# Substitutions in a nanobody against a Nocardia ester cyclase

Target ester cyclase: MTPRGVLTDRAAIRERYVELFDGLTEDKFEVLSRYYGENFFIDESHWYGRATGMFLGIPGGNRPVDFRVLHVCELRDGRMSKEQVWLDTAAIMQQLAPAQ

Starting nanobody: QVQLQESGGGLVQAGGSLRLSCAASGSNVIIYLMGWYRQAPGKEREFVAGITTNGRTDYADSVKGRFTISRDNAKNTVYLQMNSLKPEDTAVYYCAVRVALIVGSMVPVGSDNRYWGQGTQVTVSS

Computed backbone of the complex, before any changes:
Amino acid sequence: MTPRGVLTDRAAIRERYVELFDGLTEDKFEVLSRYYGENFFIDESHWYGRATGMFLGIPGGNRPVDFRVLHVCELRDGRMSKEQVWLDTAAIMQQLAPAQ
Amino acid sequence: QVQLQESGGGLVQAGGSLRLSCAASGSNVIIYLMGWYRQAPGKEREFVAGITTNGRTDYADSVKGRFTISRDNAKNTVYLQMNSLKPEDTAVYYCAVRVALIVGSMVPVGSDNRYWGQGTQVTVSS
Repeated sequence: MTPRGVLTDRAAIRERYVELFDGLTEDKFEVLSRYYGENFFIDESHWYGRATGMFLGIPGGNRPVDFRVLHVCELRDGRMSKEQVWLDTAAIMQQLAPAQ
Repeated sequence: QVQLQESGGGLVQAGGSLRLSCAASGSNVIIYLMGWYRQAPGKEREFVAGITTNGRTDYADSVKGRFTISRDNAKNTVYLQMNSLKPEDTAVYYCAVRVALIVGSMVPVGSDNRYWGQGTQVTVSS
């Protein structure tokens, strides 16, 4: 059962976070799993690309980076009432760490 | 959580200049978008200018060529240089930021992640 009014367009979700991802250039976005509850859905995906600018306060150096993304959407009356994107910060920071 | 401190407003004659500043502070946040909005009496709050962490800027058409936004990422401070001021620029100017929260090894970014300053008055007399 798919909730009515759910954002299934990857491009529309990306548009909401354009400024957050300003320092990244995407190569691939791979959907791994989708989960549905009565009043919500969760998308589990893997993002691949390069850190062409500053991201999360860290210079990217045009380095390749990949990480897991969760998108959690809550629904009310067939409309999205709340949404969050969760990023795997440990993976990002490890890949963008300076050489020691 | 996030606190914003605006400064630099005041009274200036038409053709003059002002420089607004807004310092943002907060624990466990990354401020990835900073900008300015304004609200004249009896009007809706409107976008003026915005700047990303990487220095990409956007301006309202009414201020292009006259206003310049800039940002100091180390200080989480945004500036608005306002030149060639006109009486129609008279408004309360609000600093606004969008943030990503750091929660352990995860960064939740929700749709309600914008914070506003208290506003600073800019008055341009003819």

The nanobody's CDR3 runs alongside target residues E83 to T89, mostly a strand, pairing backbone to backbone. CDR1 and CDR2 meet the target's helix residues E19 and L20 and loop residues D22, G53, M54 and L56. Numbering is sequential along each chain, not by an antibody scheme. All structures and outcomes here are computed predictions, not experimental findings.

## P108→V

Binder P108, in CDR3, rests on target W86. Would a valine here improve on the starting design?

Yes, the predicted improvement is large, and this becomes the current lead. V108 touches target Q84 as well as W86, while binder V103 reaches W86 and binder S105 gains a backbone hydrogen bond to target A90. Valine probably suits the extended backbone better than proline.

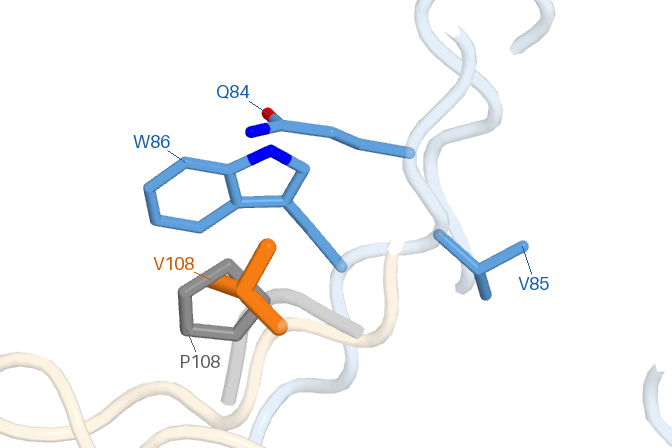
P108→V, with the old side chain gray, the new one orange, and target Q84, V85 and W86 blue. Only one of the repeated predictions is pictured each time, with dashes for its possible hydrogen bonds; the text goes by what most predictions agree on, which may be fewer bonds.

## L33→F

Binder L33, in CDR1, lies against target E19. How does phenylalanine affect binding?

Predicted binding is about unchanged, so the current lead stays. F33 touches the same glutamate, and its ring apparently finds nothing more to use.

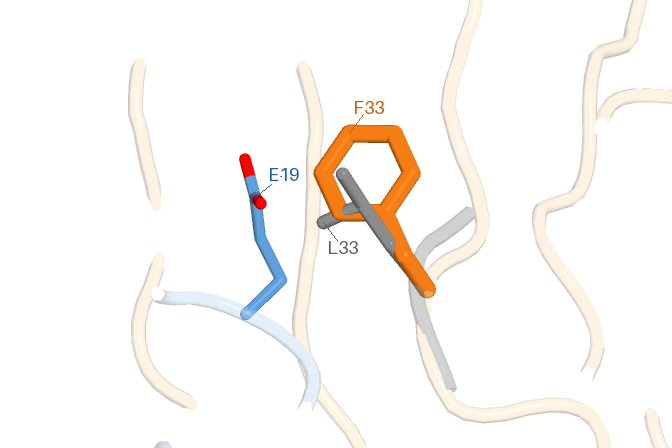
L33→F beside target E19.

## M106→Q/V108→S/V109→Y

Binder M106 touches target W86, V108 touches target Q84 and W86, and V109 sits against target Y17 and L20. Would these three substitutions cost grip?

Yes, the modelled grip loosens greatly. Binder S108 lacks the Q84 contact, Y109 trades target Y17 for L87, and binder S105 loses its backbone bonds. Crowding by tyrosine may disturb the pairing, though no single substitution can be blamed.

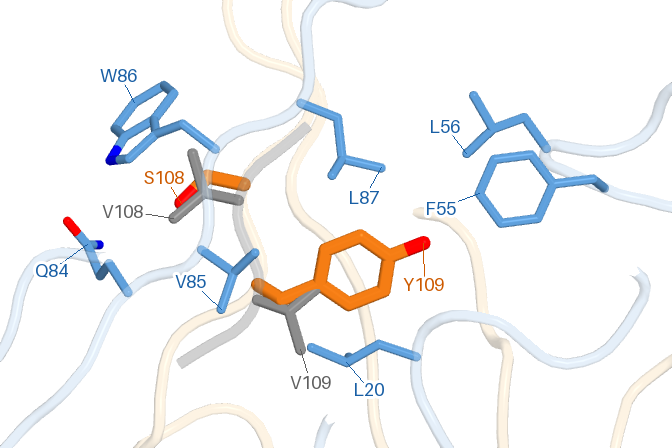
V109→Y and V108→S among target L20, Q84, W86 and L87.

## Y32→N/T52→E/T53→I

Binder Y32 contacts target E19 and L20, T52 touches E19 and hydrogen-bonds to target D22, and T53 meets target M54. Would this variant make a better lead?

No, it is a severe predicted setback, with no reliable binding position. A glutamate beside two target acids may be repelled, but this step does not isolate that effect.

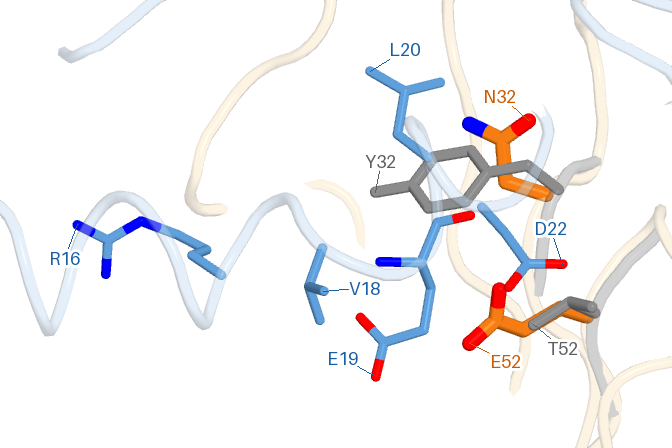
T52→E and Y32→N laid onto the earlier pose, near target E19, L20 and D22.

## G110→F

Binder G110, in CDR3, only grazes target E83 and Q84. What does phenylalanine do to binding?

Predicted binding improves, and F110 is carried forward. Its ring lies on target Q84, which binder V108 releases, and binder S111 settles against target E83. The ring plausibly covers surface that glycine leaves bare.

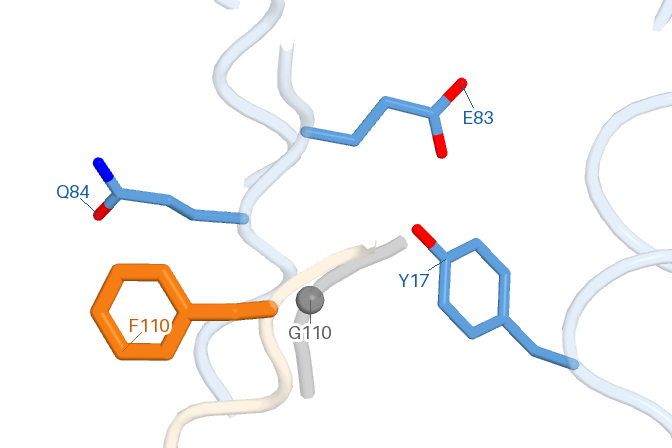
G110→F with target Y17, E83 and Q84.

## S105→N

Binder S105 pairs its backbone with target T89 and A90. Would asparagine loosen the hold?

No, the expected hold is much the same, and serine stays. N105 keeps both bonds and adds packing against A90, while binder R98 loses a hydrogen bond to the backbone of target R16. This position seems to work mainly through its main chain.

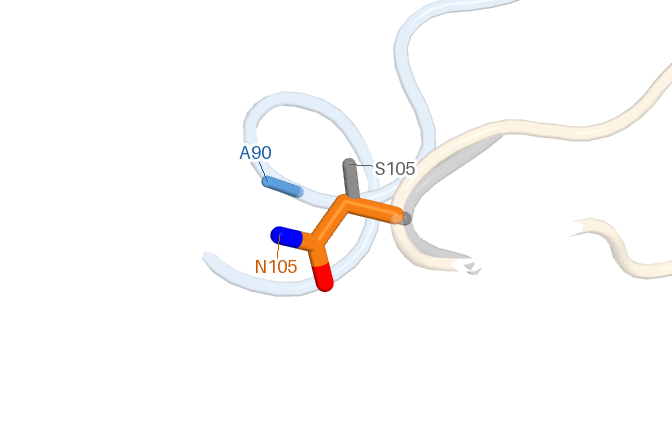
S105→N next to target A90.

## N54→K/V107→I/V108→T

Binder N54 hydrogen-bonds to target D22 and the M54 backbone. Binder V107 touches target L56 and T89 and pairs with L87, while binder V108 rests on target W86. Would replacing all three be an advance?

No, the prediction is far worse, and the nanobody cannot be placed with confidence. Losing asparagine's hydrogen bonds is one possible cause among the three changes.

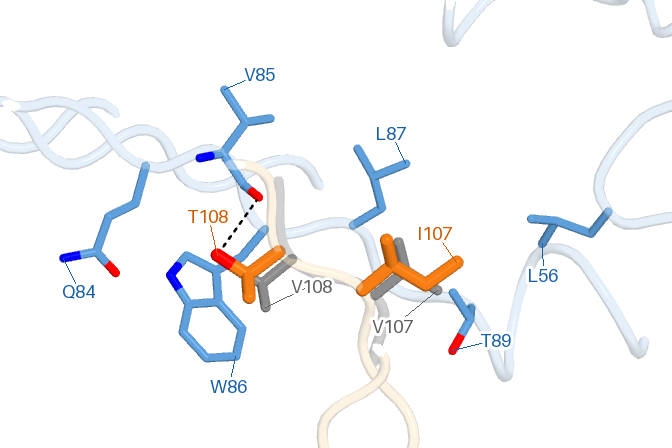
V107→I and V108→T near target L56, W86, L87 and T89.

## V109→F

Binder V109 nestles against target Y17 and L20 and pairs with target V85. How does binding fare with phenylalanine?

It is predicted to weaken. F109 keeps the pairing and touches target L20, V85 and L87, but leaves Y17. Tyrosine shifts similarly in the earlier step, suggesting that an aromatic ring is too large for valine's niche.

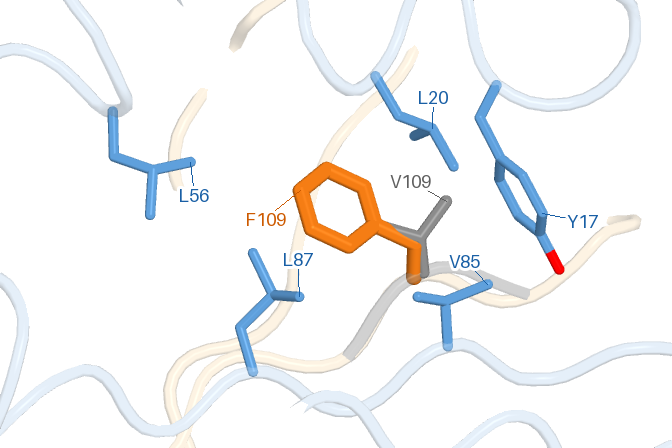
V109→F among target Y17, L20, V85 and L87.

## T53→I/V108→R/S111→A

Binder T53 touches target M54, V108 touches target W86, and S111 both contacts and hydrogen-bonds to target E83. Would this combination lose grip?

No, the computed grip tightens, and all three substitutions join the current lead. I53 stays on M54, R108 keeps W86 and hydrogen-bonds to target Q84, and A111 retains the backbone pairing. Binder R98 also gains a salt bridge to target E19. Arginine's long stem and polar tip may suit the neighbouring ring and amide, but the credit belongs to the set.

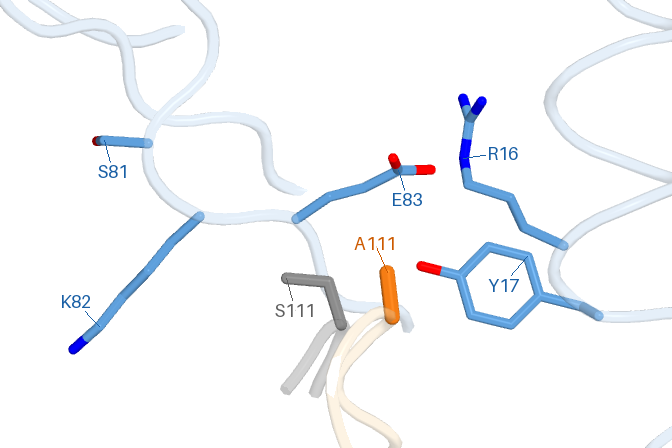
S111→A with target R16, Y17, K82 and E83.

## R108→Y

Binder R108 hydrogen-bonds to target Q84 and lies on W86. Would switching to tyrosine improve the design?

No, a major setback is predicted, and no dependable complex emerges. There are no contacts to explain it, though a rigid ring may fail to fit where arginine can bend.

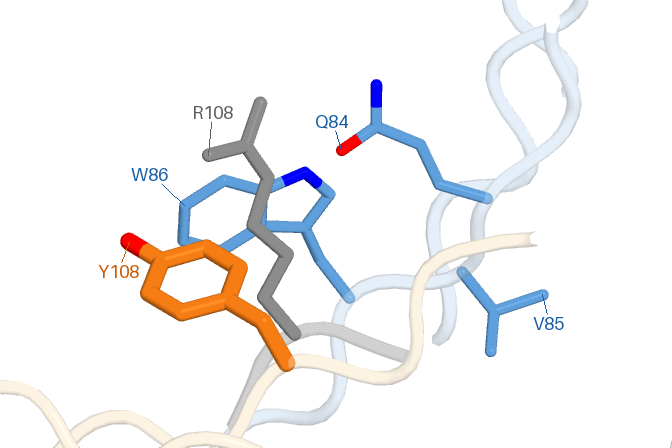
R108→Y laid onto the earlier pose, beside target Q84, V85 and W86.

## F110→L

Binder F110 covers target Q84. What is the effect of leucine?

Modelled binding is impaired. L110 still touches Q84, but contacts rearrange elsewhere, and binder R98 loses its links to target R16 and E19. A broad, flat ring may cover the glutamine better than a branched chain.

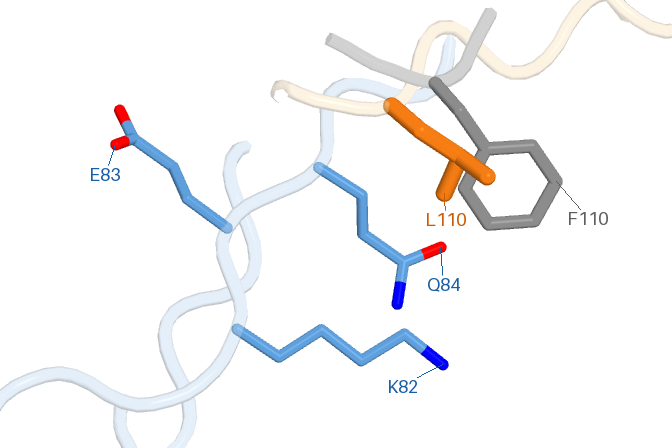
F110→L against target K82, E83 and Q84.

## Y32→M

Binder Y32 leans on the target helix at E19 and L20. Would methionine weaken the grip?

Yes, the predicted grip loosens. M32 reaches the same residues, but binder T52 and R56 lose their packing against target E19 and D22, respectively. Tyrosine's stiffer shape may help seat the neighbouring CDR2.

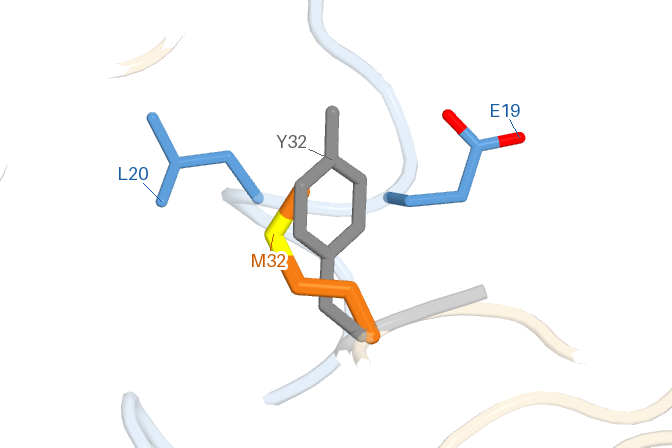
Y32→M beside target E19 and L20.

## R108→W

Binder R108 spans target Q84 and W86. Would a tryptophan variant beat the current lead?

No, it is predicted to be far worse. W108 still hydrogen-bonds to Q84 and touches both residues, so the contacts do not explain the loss. Together with tyrosine, it suggests that bulky aromatics fit poorly here.

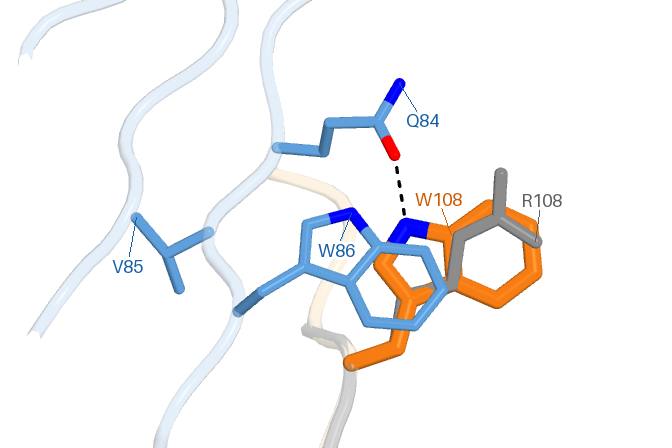
R108→W with target Q84, V85 and W86.

## R56→W

Binder R56, in CDR2, forms a salt bridge with target D22. How does binding respond to tryptophan?

Computed binding falls sharply. W56 merely brushes target M1, P3 and D22, and the nanobody shifts, bringing its R98 near the similarly charged target R16. The lost salt bridge probably serves as an anchor.

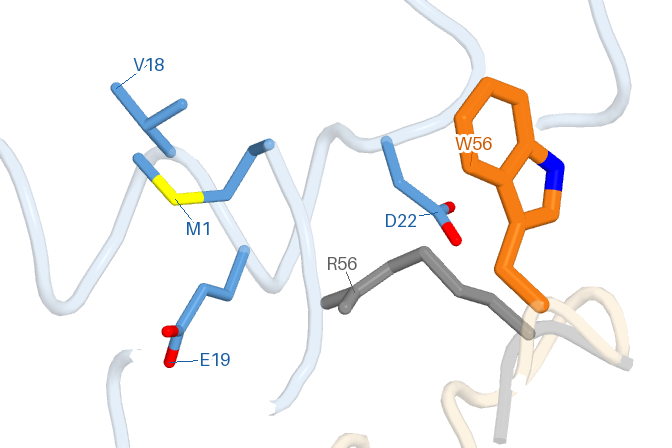
R56→W near target M1, E19 and D22.

## V107→I/F110→G/A111→E

Binder V107 touches target L56 and T89, F110 covers target Q84, and A111 pairs with target E83. Would the hold slacken with these substitutions?

Yes, the expected hold is much weaker. I107 trades L56 for target L20 and L87, and G110 scarcely reaches Q84. E111 forms a salt bridge with target R16 but sits near negative E83. Both the missing ring and repulsion could contribute.

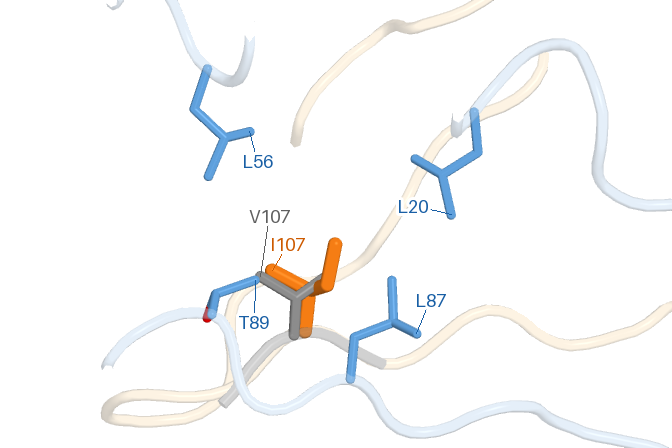
V107→I among target L20, L56, L87 and T89.

## Y32→W

Binder Y32 contacts target E19 and L20. Would tryptophan's larger ring be an upgrade?

No, it brings a large predicted setback. W32 keeps L20 but loses E19, and binder R98 lets go of target R16 and E19. With methionine also worse, the site seems to prefer tyrosine's particular shape.

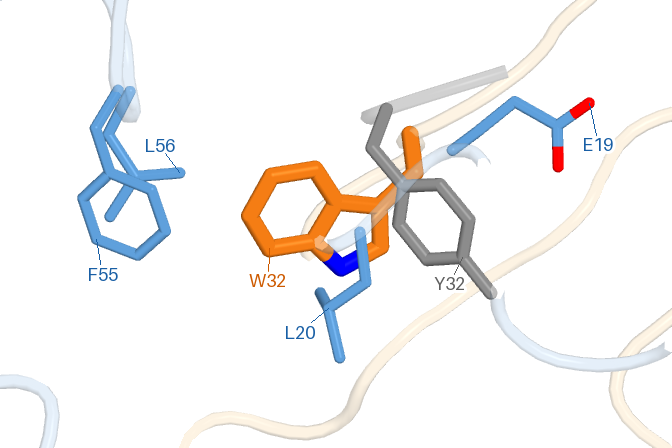
Y32→W with target E19, L20, F55 and L56.

## V107→S

Binder V107 touches target L56 and T89, and its backbone bonds to target L87 and T89. What does serine mean for binding?

Predicted binding improves, and S107 enters the current lead. It gives up the packing, keeps the backbone bonds and adds a side-chain hydrogen bond to T89, which likely explains the gain. The salt bridge from binder R98 to target E19 disappears, so it seems dispensable.

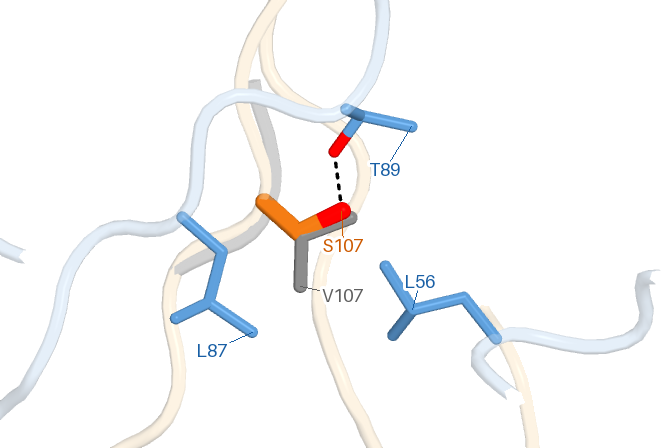
V107→S beside target L56, L87 and T89.

## A111→R

Binder A111 tucks against target Y17 and E83. Would arginine cost grip?

Yes, the modelled grip loosens greatly. R111 gains a salt bridge to E83, but loses Y17 and presses against positive target R16. As with glutamate, a charge here appears to attract one neighbour while repelling the other.

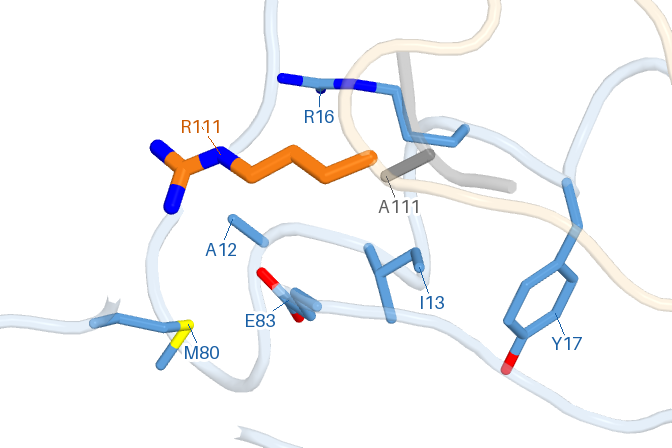
A111→R among target R16, Y17 and E83.

## T52→N/I53→A/S107→L

Binder T52 touches target E19 and hydrogen-bonds to D22, I53 rests on target M54, and S107 hydrogen-bonds to target T89. Would adopting these three substitutions help?

No, the prediction is a setback. N52 hydrogen-bonds to both acids but loses its packing, A53 touches target L56 instead of M54, and L107 replaces serine's side-chain bond with packing. Any of these trades might be responsible.

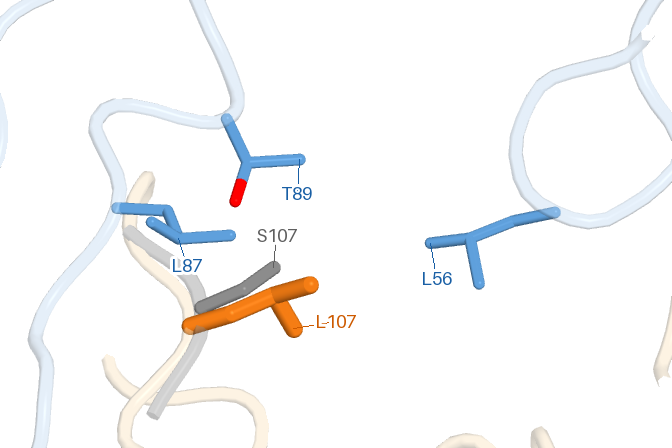
S107→L near target L56, L87 and T89.

## What does this target want from a binder?

The best design carries T53→I/V107→S/P108→R/G110→F/S111→A. It is predicted to bind far better than the start, with a confidently modelled interface.

Its sequence: QVQLQESGGGLVQAGGSLRLSCAASGSNVIIYLMGWYRQAPGKEREFVAGITINGRTDYADSVKGRFTISRDNAKNTVYLQMNSLKPEDTAVYYCAVRVALIVGSMSRVFADNRYWGQGTQVTVSS

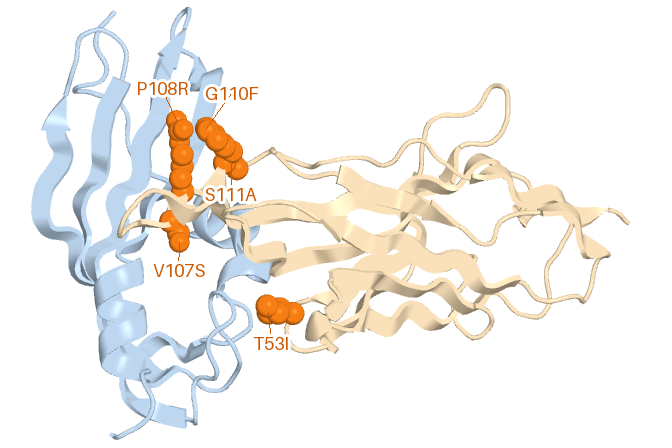
The final complex, with the target pale blue, the binder pale orange and side chains that differ from the start as orange spheres.

The predictions favor a CDR3 whose positions 105, 107, 109 and 111 pair backbone to backbone with the target from A90 to E83. Along that binder stretch, they prefer a small hydroxyl at 107 for target T89, flexible arginine at 108 for target Q84 and W86, compact valine at 109 for target Y17 and L20, an aromatic ring at 110 over Q84, and a small, neutral residue at 111.

Elsewhere, they favor keeping binder Y32 on the target helix, binder T52, N54 and R56 bonded to target D22, and position 53 against target M54. They argue against proline at 108, aromatics at 108 or 109, a charge at 111, and tryptophan at 32 or 56. Isoleucine at 53, arginine at 108 and alanine at 111 arrive together, so their separate shares of the predicted gain remain uncertain.